Interviewer: What part of the target does this binder cover?

Designer: The target is a DUF1801 domain-containing protein from Bacteroidota, and the binder is a nanobody. It covers a patch where strands meet loops, a mix of greasy side chains, tyrosines and lysines. Everything said here about structure or binding comes out of a model; none of it has been measured in a lab.

Interviewer: Here are the two starting chains, each numbered straight through from its first residue. The target is MASSKPQTIDDYMAAFPQSTQQAMQVVRDTIHSALPGLEETISYAIPAFKSKGKCLVYFAGYKTHVGMYPVPTAHPALSKAYEGYKTSGKGAVQFPLNKKMPVALIKKTVKLMYVEQLQKLKG
The starting nanobody, our first parent, is QVQLQESGGGLVQAGGSLRLSCAASGHIDDVNAMGWFRQAPGKEREFVGAIRLIPGSTSYADSVKDRFTISRDNAKNTVYLEMNNLKPEDTAVYYCAAGWTASEFFSDPSDINYWGQGTQVTVSS

In silico complex, binder last:
Amino acid sequence: MASSKPQTIDDYMAAFPQSTQQAMQVVRDTIHSALPGLEETISYAIPAFKSKGKCLVYFAGYKTHVGMYPVPTAHPALSKAYEGYKTSGKGAVQFPLNKKMPVALIKKTVKLMYVEQLQKLKG
Amino acid sequence: QVQLQESGGGLVQAGGSLRLSCAASGHIDDVNAMGWFRQAPGKEREFVGAIRLIPGSTSYADSVKDRFTISRDNAKNTVYLEMNNLKPEDTAVYYCAAGWTASEFFSDPSDINYWGQGTQVTVSS
Repeated sequence: MASSKPQTIDDYMAAFPQSTQQAMQVVRDTIHSALPGLEETISYAIPAFKSKGKCLVYFAGYKTHVGMYPVPTAHPALSKAYEGYKTSGKGAVQFPLNKKMPVALIKKTVKLMYVEQLQKLKG
Repeated sequence: QVQLQESGGGLVQAGGSLRLSCAASGHIDDVNAMGWFRQAPGKEREFVGAIRLIPGSTSYADSVKDRFTISRDNAKNTVYLEMNNLKPEDTAVYYCAAGWTASEFFSDPSDINYWGQGTQVTVSS
């Protein structure tokens, strides 16, 4: 029998090992702290945060990391900070589960993503 | 509901190449992965490879690693299977699959929410 799509971020995270849930919870809380008022949703069956009717940022659990997308890792304000992380060139970043989630970097990242989204909407 | 339509199957000589397509329609945001399984006569349906729709990462069965490549056209909701250096043992009906999984990728046919009708690939010696 195939599993159903999760309806909430809590439902999504509950399917993972406890350590992965804890890491994802840090990422989730960090995004809320950085950008109060974002709406939680599930899109493509993974966690997402919406701003002005569009998904701003996604995150997902994996065996050895938490993924976050779409991160502008080439942006001059971020590029040095992300040199120590695996990235895909398509805006995917991997935060290893064997290290602390980089709260300050995540905050800086999602705030920049929000500013860029606002600029595109004016655009 | 998600509907899956495969195309591109056929007969090919050993060592040759073939590209399969799977067009997805319907409520595509209900799934987090798409992929390919295959079934040879007298065998169980087996995993070939998958792609996560966000962010586009891929995974493959060991038997096809380095010969097969999965890609996606985001604009068309279409997933491709590029098969190179084909061997007679690759002969099978290839099924497109889509679903949701908490693990990284599908590996078991019982975890699939939606199947295509299948397309035959025959590799002659």
How does that parent sit on the patch?

Designer: In the model, the first binding loop (CDR1) lies near target Lys5, Tyr44 and Ala45. In CDR2, binder Ile54 sits among target Tyr44, Ile46, Tyr58 and Tyr69. In CDR3, binder Trp100 covers target Ser3, Lys5, Pro6 and Ala45.

Interviewer: Take V31K + R52K + S110F first. Binder Val31 only grazes target Tyr44 and Ala45, Arg52 lies against Tyr62, and Ser110 shares a backbone-to-backbone hydrogen bond with Ala2. What happens?

Designer: Computed binding goes down, by a large margin, and the parent stays. The model no longer settles on a trustworthy pose, so there are no new contacts to read. Two added lysines probably sit badly near a surface that already carries lysines, but the three mutations can't be separated.

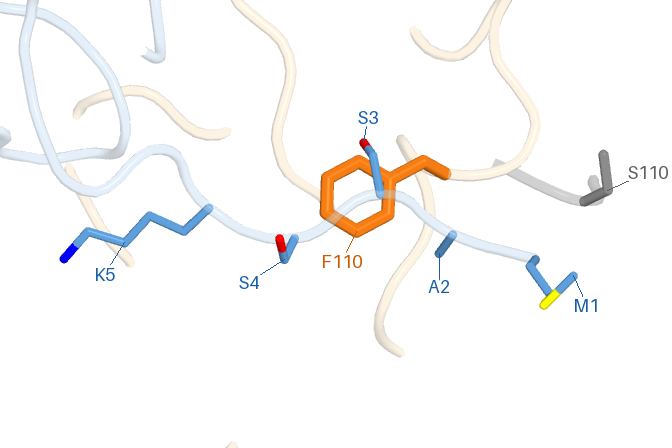
S110F laid onto the parent's pose, near target Met1, Ala2, Ser3, Ser4 and Lys5, with the old side chain gray, the new one orange and the target blue. These views use one predicted model apiece and draw its polar contacts as dashes; the description keeps to bonds found in a majority of the models.

Interviewer: Next, D29P + L53I. Binder Asp29 pairs backbone to backbone with target Tyr44 and Ala45, and Leu53 rests on Tyr44.

Designer: The modelled interface deteriorates badly, and the parent is unchanged. No reliable placement remains to compare. Proline has no backbone NH to offer, which may hurt where the backbone does the bonding. L53I could contribute too.

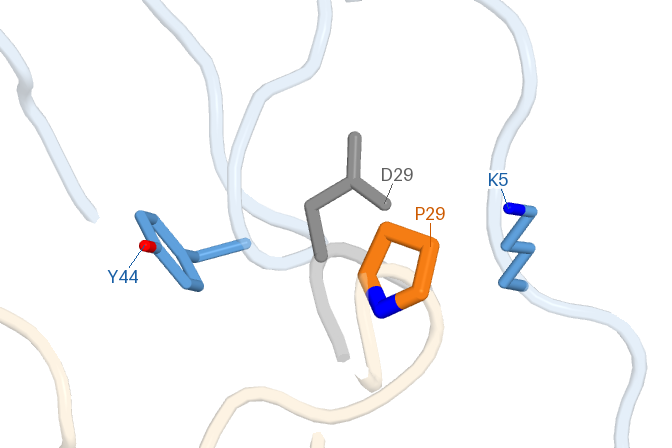
D29P in CDR1, with target Lys5 and Tyr44.

Interviewer: V31S is a single mutation. Val31 has only slight contact with target Tyr44 and Ala45, so does it matter?

Designer: It does: computed binding goes down steeply, and Val31 stays in the parent. The mutant's pose can't be trusted, and the parent's faint contacts don't account for so large a fall. Perhaps the loop needs a greasy side chain here for its own shape.

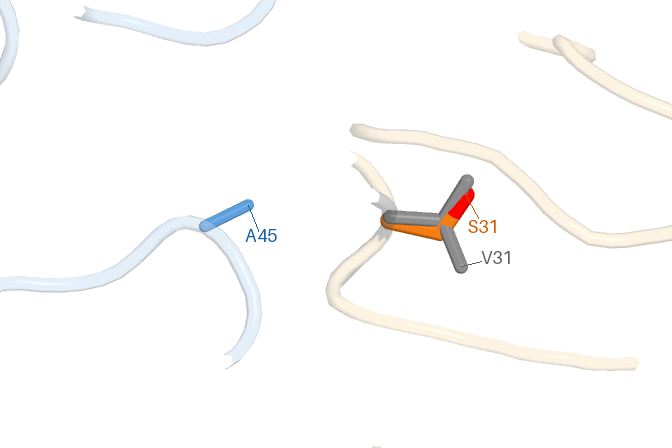
V31S in CDR1, with target Ala45.

Interviewer: I112Y, also alone, is at the far end of CDR3, where binder Ile112 just brushes target Ala2.

Designer: Computed binding holds roughly level, so the parent is kept. Tyr112 makes no lasting contact with the target, and neighbouring Ser110 loses its backbone hydrogen bond with Ala2. The added ring seems to find nothing to rest on.

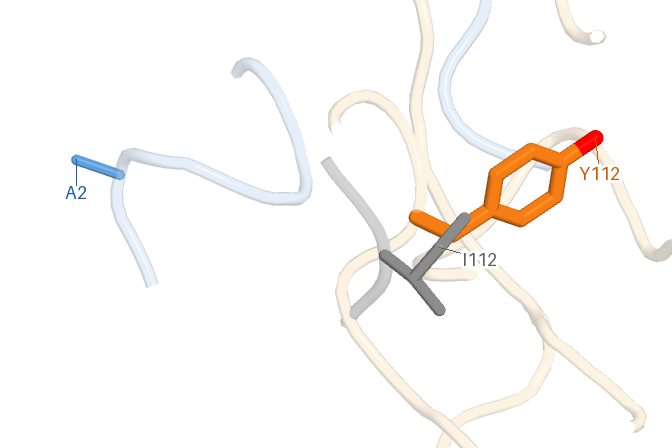
I112Y in CDR3, with target Ala2.

Interviewer: Now D30E + R52K + I54Y. Binder Asp30 forms a salt bridge with target Lys5, Arg52 lies against Tyr62, and Ile54 fills the space among Tyr44, Ile46, Tyr58 and Tyr69.

Designer: The modelled interface deteriorates greatly, and the parent carries on. The model gives no dependable pose for this mutant. D30E and R52K both keep their charge, so the bulkier, more polar tyrosine at 54 is a reasonable suspect, though not a proven one.

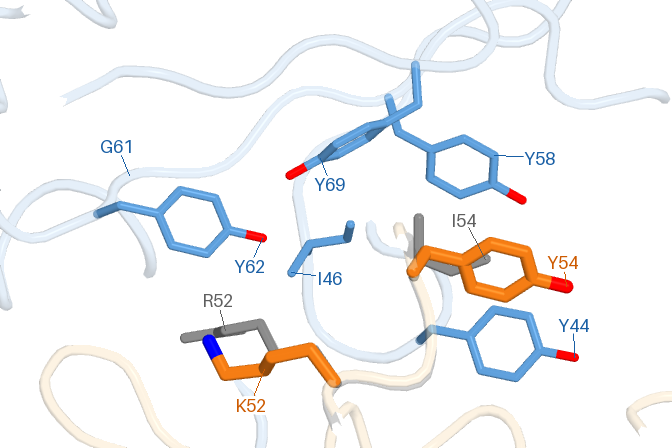
I54Y and R52K laid onto the parent's pose, with target Tyr44, Ile46, Tyr58, Gly61, Tyr62 and Tyr69.

Interviewer: D29Y + V31M + I54E changes two CDR1 residues beside target Tyr44 and Ala45, and puts an acid in place of Ile54.

Designer: Again computed binding goes down, and by a lot; the parent remains. With the binder's placement uncertain, the new side chains have no contacts worth reporting. A charged glutamate probably pays a high price among tyrosines and an isoleucine, but all three mutations share the blame.

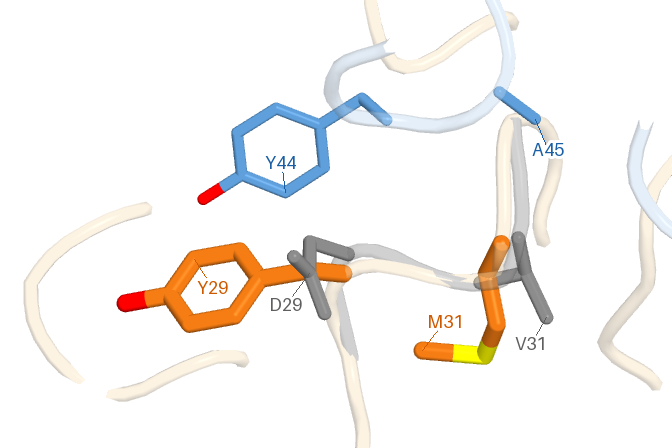
D29Y and V31M laid onto the parent's pose, with target Tyr44 and Ala45.

Interviewer: D30S + E104I removes two acids, Asp30 with its salt bridge to target Lys5, and Glu104, which lies against Tyr62.

Designer: The parent survives this one as well, because the modelled interface deteriorates sharply. The model can't place the mutant with confidence. Neither serine nor isoleucine can replace a negative charge near the target's lysines, a likely reason, although the pair was changed together.

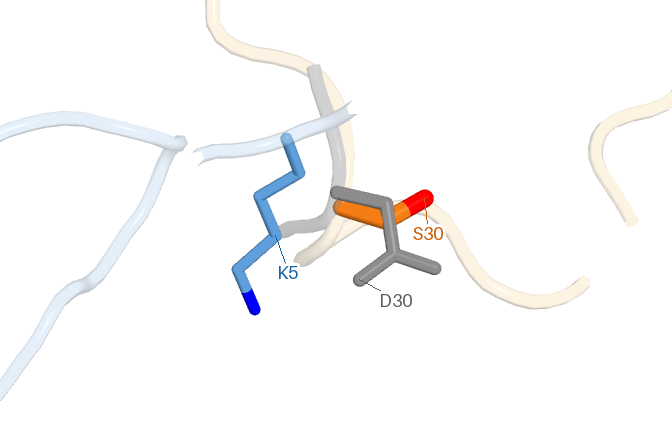
D30S laid onto the parent's pose, with target Lys5.

Interviewer: A102V is a small, single mutation in CDR3. Binder Ala102 touches target Phe16.

Designer: Here computed binding goes up, a plain gain, and A102V enters the parent. Val102 still rests on Phe16, while the Trp100 side chain shifts its hydrogen bond from the backbone of Ala45 to that of Ser3. Valine's extra greasy bulk probably suits an aromatic neighbour.

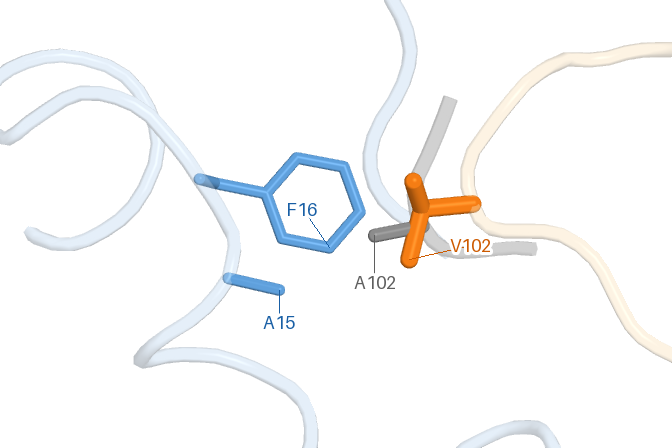
A102V in CDR3, with target Ala15 and Phe16.

Interviewer: On that new parent, D29E + I54K. Asp29 now also touches target Ser43, with its side chain hydrogen-bonded to Ser43 and to the backbone of Tyr44. Ile54 keeps its greasy surroundings.

Designer: Computed binding goes down heavily, so neither mutation is kept. No pose emerges that can be relied on. Lysine puts a charge where isoleucine was buried against greasy and aromatic groups, the likelier problem, but the longer acid at 29 isn't cleared.

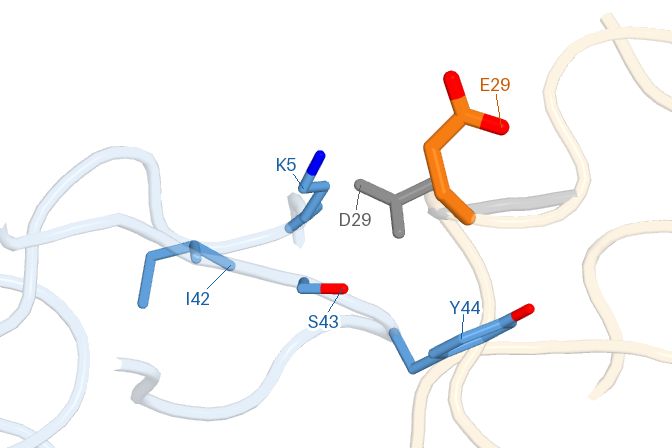
D29E laid onto the parent's pose, with target Lys5, Ile42, Ser43 and Tyr44.

Interviewer: I54P tests that isoleucine alone, with no charge involved.

Designer: The modelled interface deteriorates, though less drastically than in the earlier mutants that changed this position, and Ile54 stays. Pro54 still lies against target Tyr44, Tyr58 and Tyr69 but gives up Ile46, which binder Asn32 now touches instead. Proline is smaller and stiffer, and may fill the space less well.

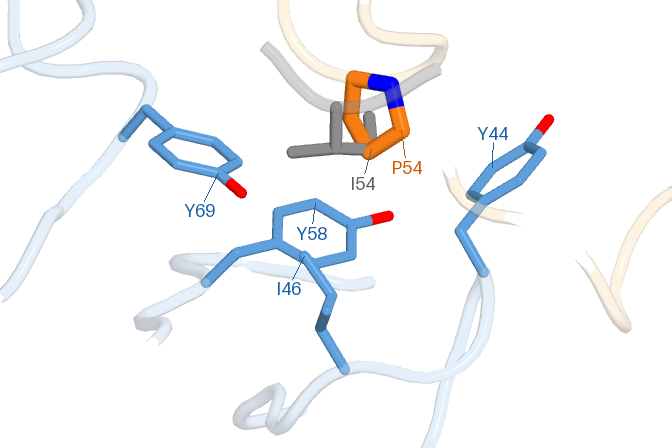
I54P in CDR2, with target Tyr44, Ile46, Tyr58 and Tyr69.

Interviewer: D29V + P55Q + D111S takes away two acids and a proline. Binder Pro55 rests on target Tyr69 and Ala92, and Asp111 only skims Ala2.

Designer: A large drop in computed binding, and the parent is untouched. The predicted arrangement is too unsure to show what replaces the lost contacts. Valine can't reproduce Asp29's side-chain hydrogen bonds, which may be part of it, but nothing here isolates one mutation.

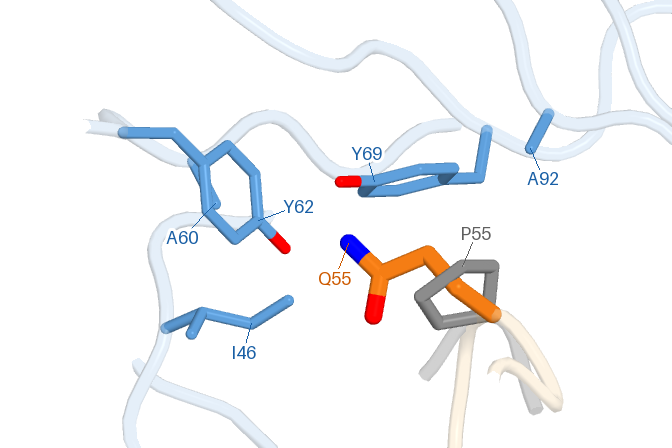
P55Q laid onto the parent's pose, with target Ile46, Ala60, Tyr62, Tyr69 and Ala92.

Interviewer: R52Q + P55I + N113I: Arg52 lies against target Tyr62, Pro55 against Tyr69 and Ala92, and Asn113 has a faint touch on Ala2 and Ser3.

Designer: The modelled interface deteriorates severely, and all three original residues stay. Once more the model offers no firm pose. Isoleucine at 113 trades a polar side chain for a greasy one beside a serine, a possible cost, yet the contacts don't say which mutation matters most.

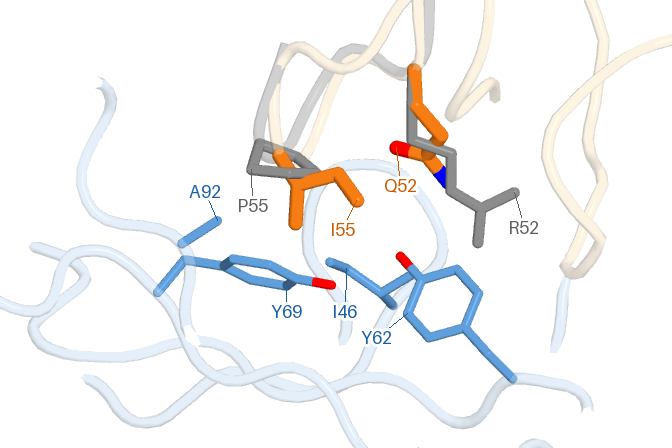
P55I and R52Q laid onto the parent's pose, with target Ile46, Tyr62, Tyr69 and Ala92.

Interviewer: R52E + T101G reverses the charge at 52, still beside target Tyr62. Binder Thr101 has no steady contact with the target.

Designer: Computed binding goes up, and the jump is large; both mutations join the parent. Glu52 keeps its contact with Tyr62 and adds a hydrogen bond to it. Elsewhere, Pro55 gains a backbone-to-backbone hydrogen bond with Lys90, Ser57 gains one to Ser88, and Asn32 moves from Ala45 to Ile46. Trp100 loses its bond to the Ser3 backbone. An acid probably suits this lysine-bearing surface better than arginine does, but T101G may help as well.

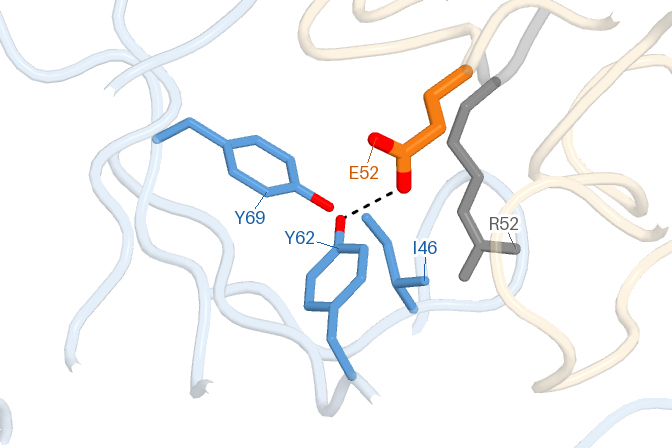
R52E in CDR2, with target Ile46, Tyr62 and Tyr69.

Interviewer: W100F + F105D + D111E stays within CDR3. Trp100 covers target Ser3, Ser4, Lys5 and Ala45, while Phe105 and Asp111 have no steady contact.

Designer: The modelled interface improves, a clear step, and the parent takes all three. Phe100 covers the same four residues as the tryptophan did, Glu111 now reaches Met1, and Asn32 gains a backbone-to-backbone hydrogen bond with Tyr44. Asp105 still touches nothing. Glutamate's extra length likely explains the Met1 contact; the gain itself can't be assigned to one mutation.

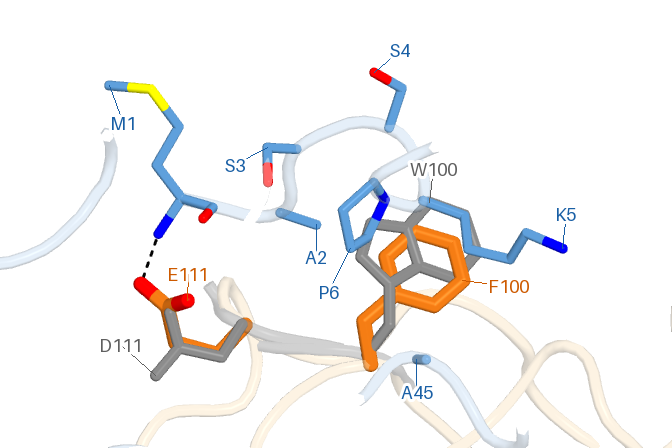
W100F and D111E in CDR3, with target Met1, Ala2, Ser3, Ser4, Lys5, Pro6 and Ala45.

Interviewer: E104D keeps the charge and shortens the side chain. Glu104 lies against target Tyr62 and Lys63 and hydrogen-bonds to the Lys63 backbone.

Designer: Computed binding goes down dramatically, and Glu104 is retained. Oddly, Asp104 shows the same contacts; the one listed loss is Asn32's backbone bond with Tyr44. That hardly explains the size of the fall. The shorter acid may hold those contacts less comfortably.

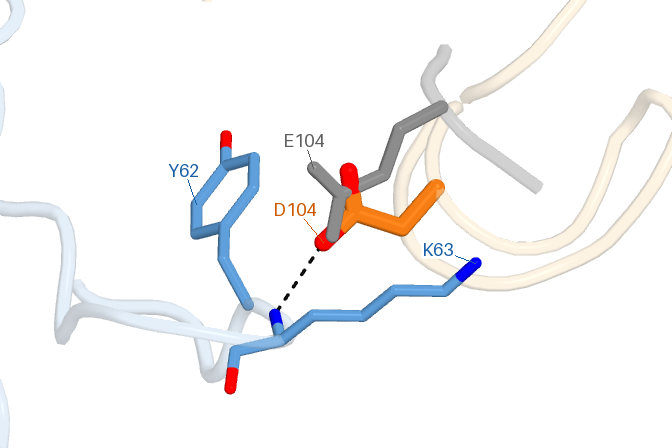
E104D in CDR3, with target Tyr62 and Lys63.

Interviewer: S57D + F100W brings back the tryptophan and puts an acid at 57, where Ser57 hydrogen-bonds to target Ser88.

Designer: The modelled interface deteriorates, and the parent stands. Asp57 keeps the bond to Ser88, but Trp100 now covers only Ser4 and Lys5. The backbone bonds from Asn32 to Tyr44 and from Pro55 to Lys90 disappear, while Asp29 pairs with Ala45 and Ile54 touches Ile46. The larger ring may fit less neatly here, though S57D is a confounder.

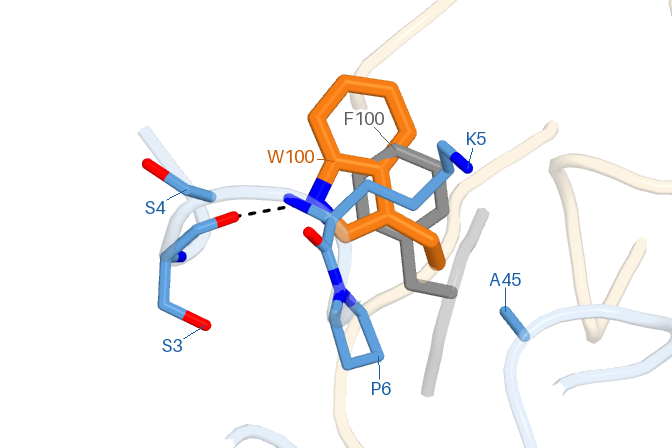
F100W in CDR3, with target Ser3, Ser4, Lys5, Pro6 and Ala45.

Interviewer: Which design is the overall best, then?

Designer: The last parent, which carries R52E + W100F + T101G + A102V + F105D + D111E. Its computed binding is far above the starting design's, and its predicted interface is confident. Its sequence is QVQLQESGGGLVQAGGSLRLSCAASGHIDDVNAMGWFRQAPGKEREFVGAIELIPGSTSYADSVKDRFTISRDNAKNTVYLEMNNLKPEDTAVYYCAAGFGVSEDFSDPSEINYWGQGTQVTVSS

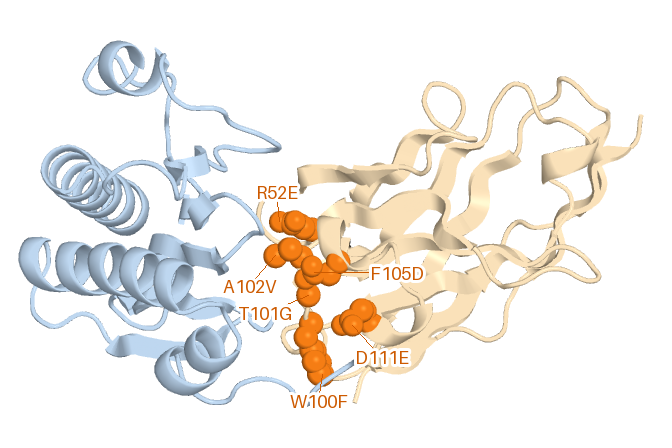
The whole final complex, target pale blue and binder pale orange, with the side chains that differ from the start as orange spheres.

Interviewer: What does this target want from a binder?

Designer: The predictions favor a greasy centre ringed by acids. At 54, beside target Tyr44, Tyr58 and Tyr69, they favor isoleucine: proline alone is worse, and mutants with tyrosine, glutamate or lysine there fall much further, always with other mutations present. Leu53 and Pro55 support that centre, but were only changed in company.

Around it, acids face a surface with several lysines. Asp30 pairs with Lys5, and Glu104 sits by Tyr62 and Lys63, where even aspartate is predicted to be much worse. Glu52 bonds to Tyr62; lysine or glutamine at 52 appears only in losing combinations, and glutamate's gain came with T101G. Asp29 looks best left alone, though it was never tested by itself.

In CDR3, phenylalanine at 100 looks preferable to tryptophan, with other mutations present both times. Valine at 102 beats alanine on its own. Val31 matters more than its contacts suggest, so it is worth keeping.

What to avoid, on these predictions, is charge in the greasy centre, loss of the acids around it, and the assumption that a residue with few contacts is free to change.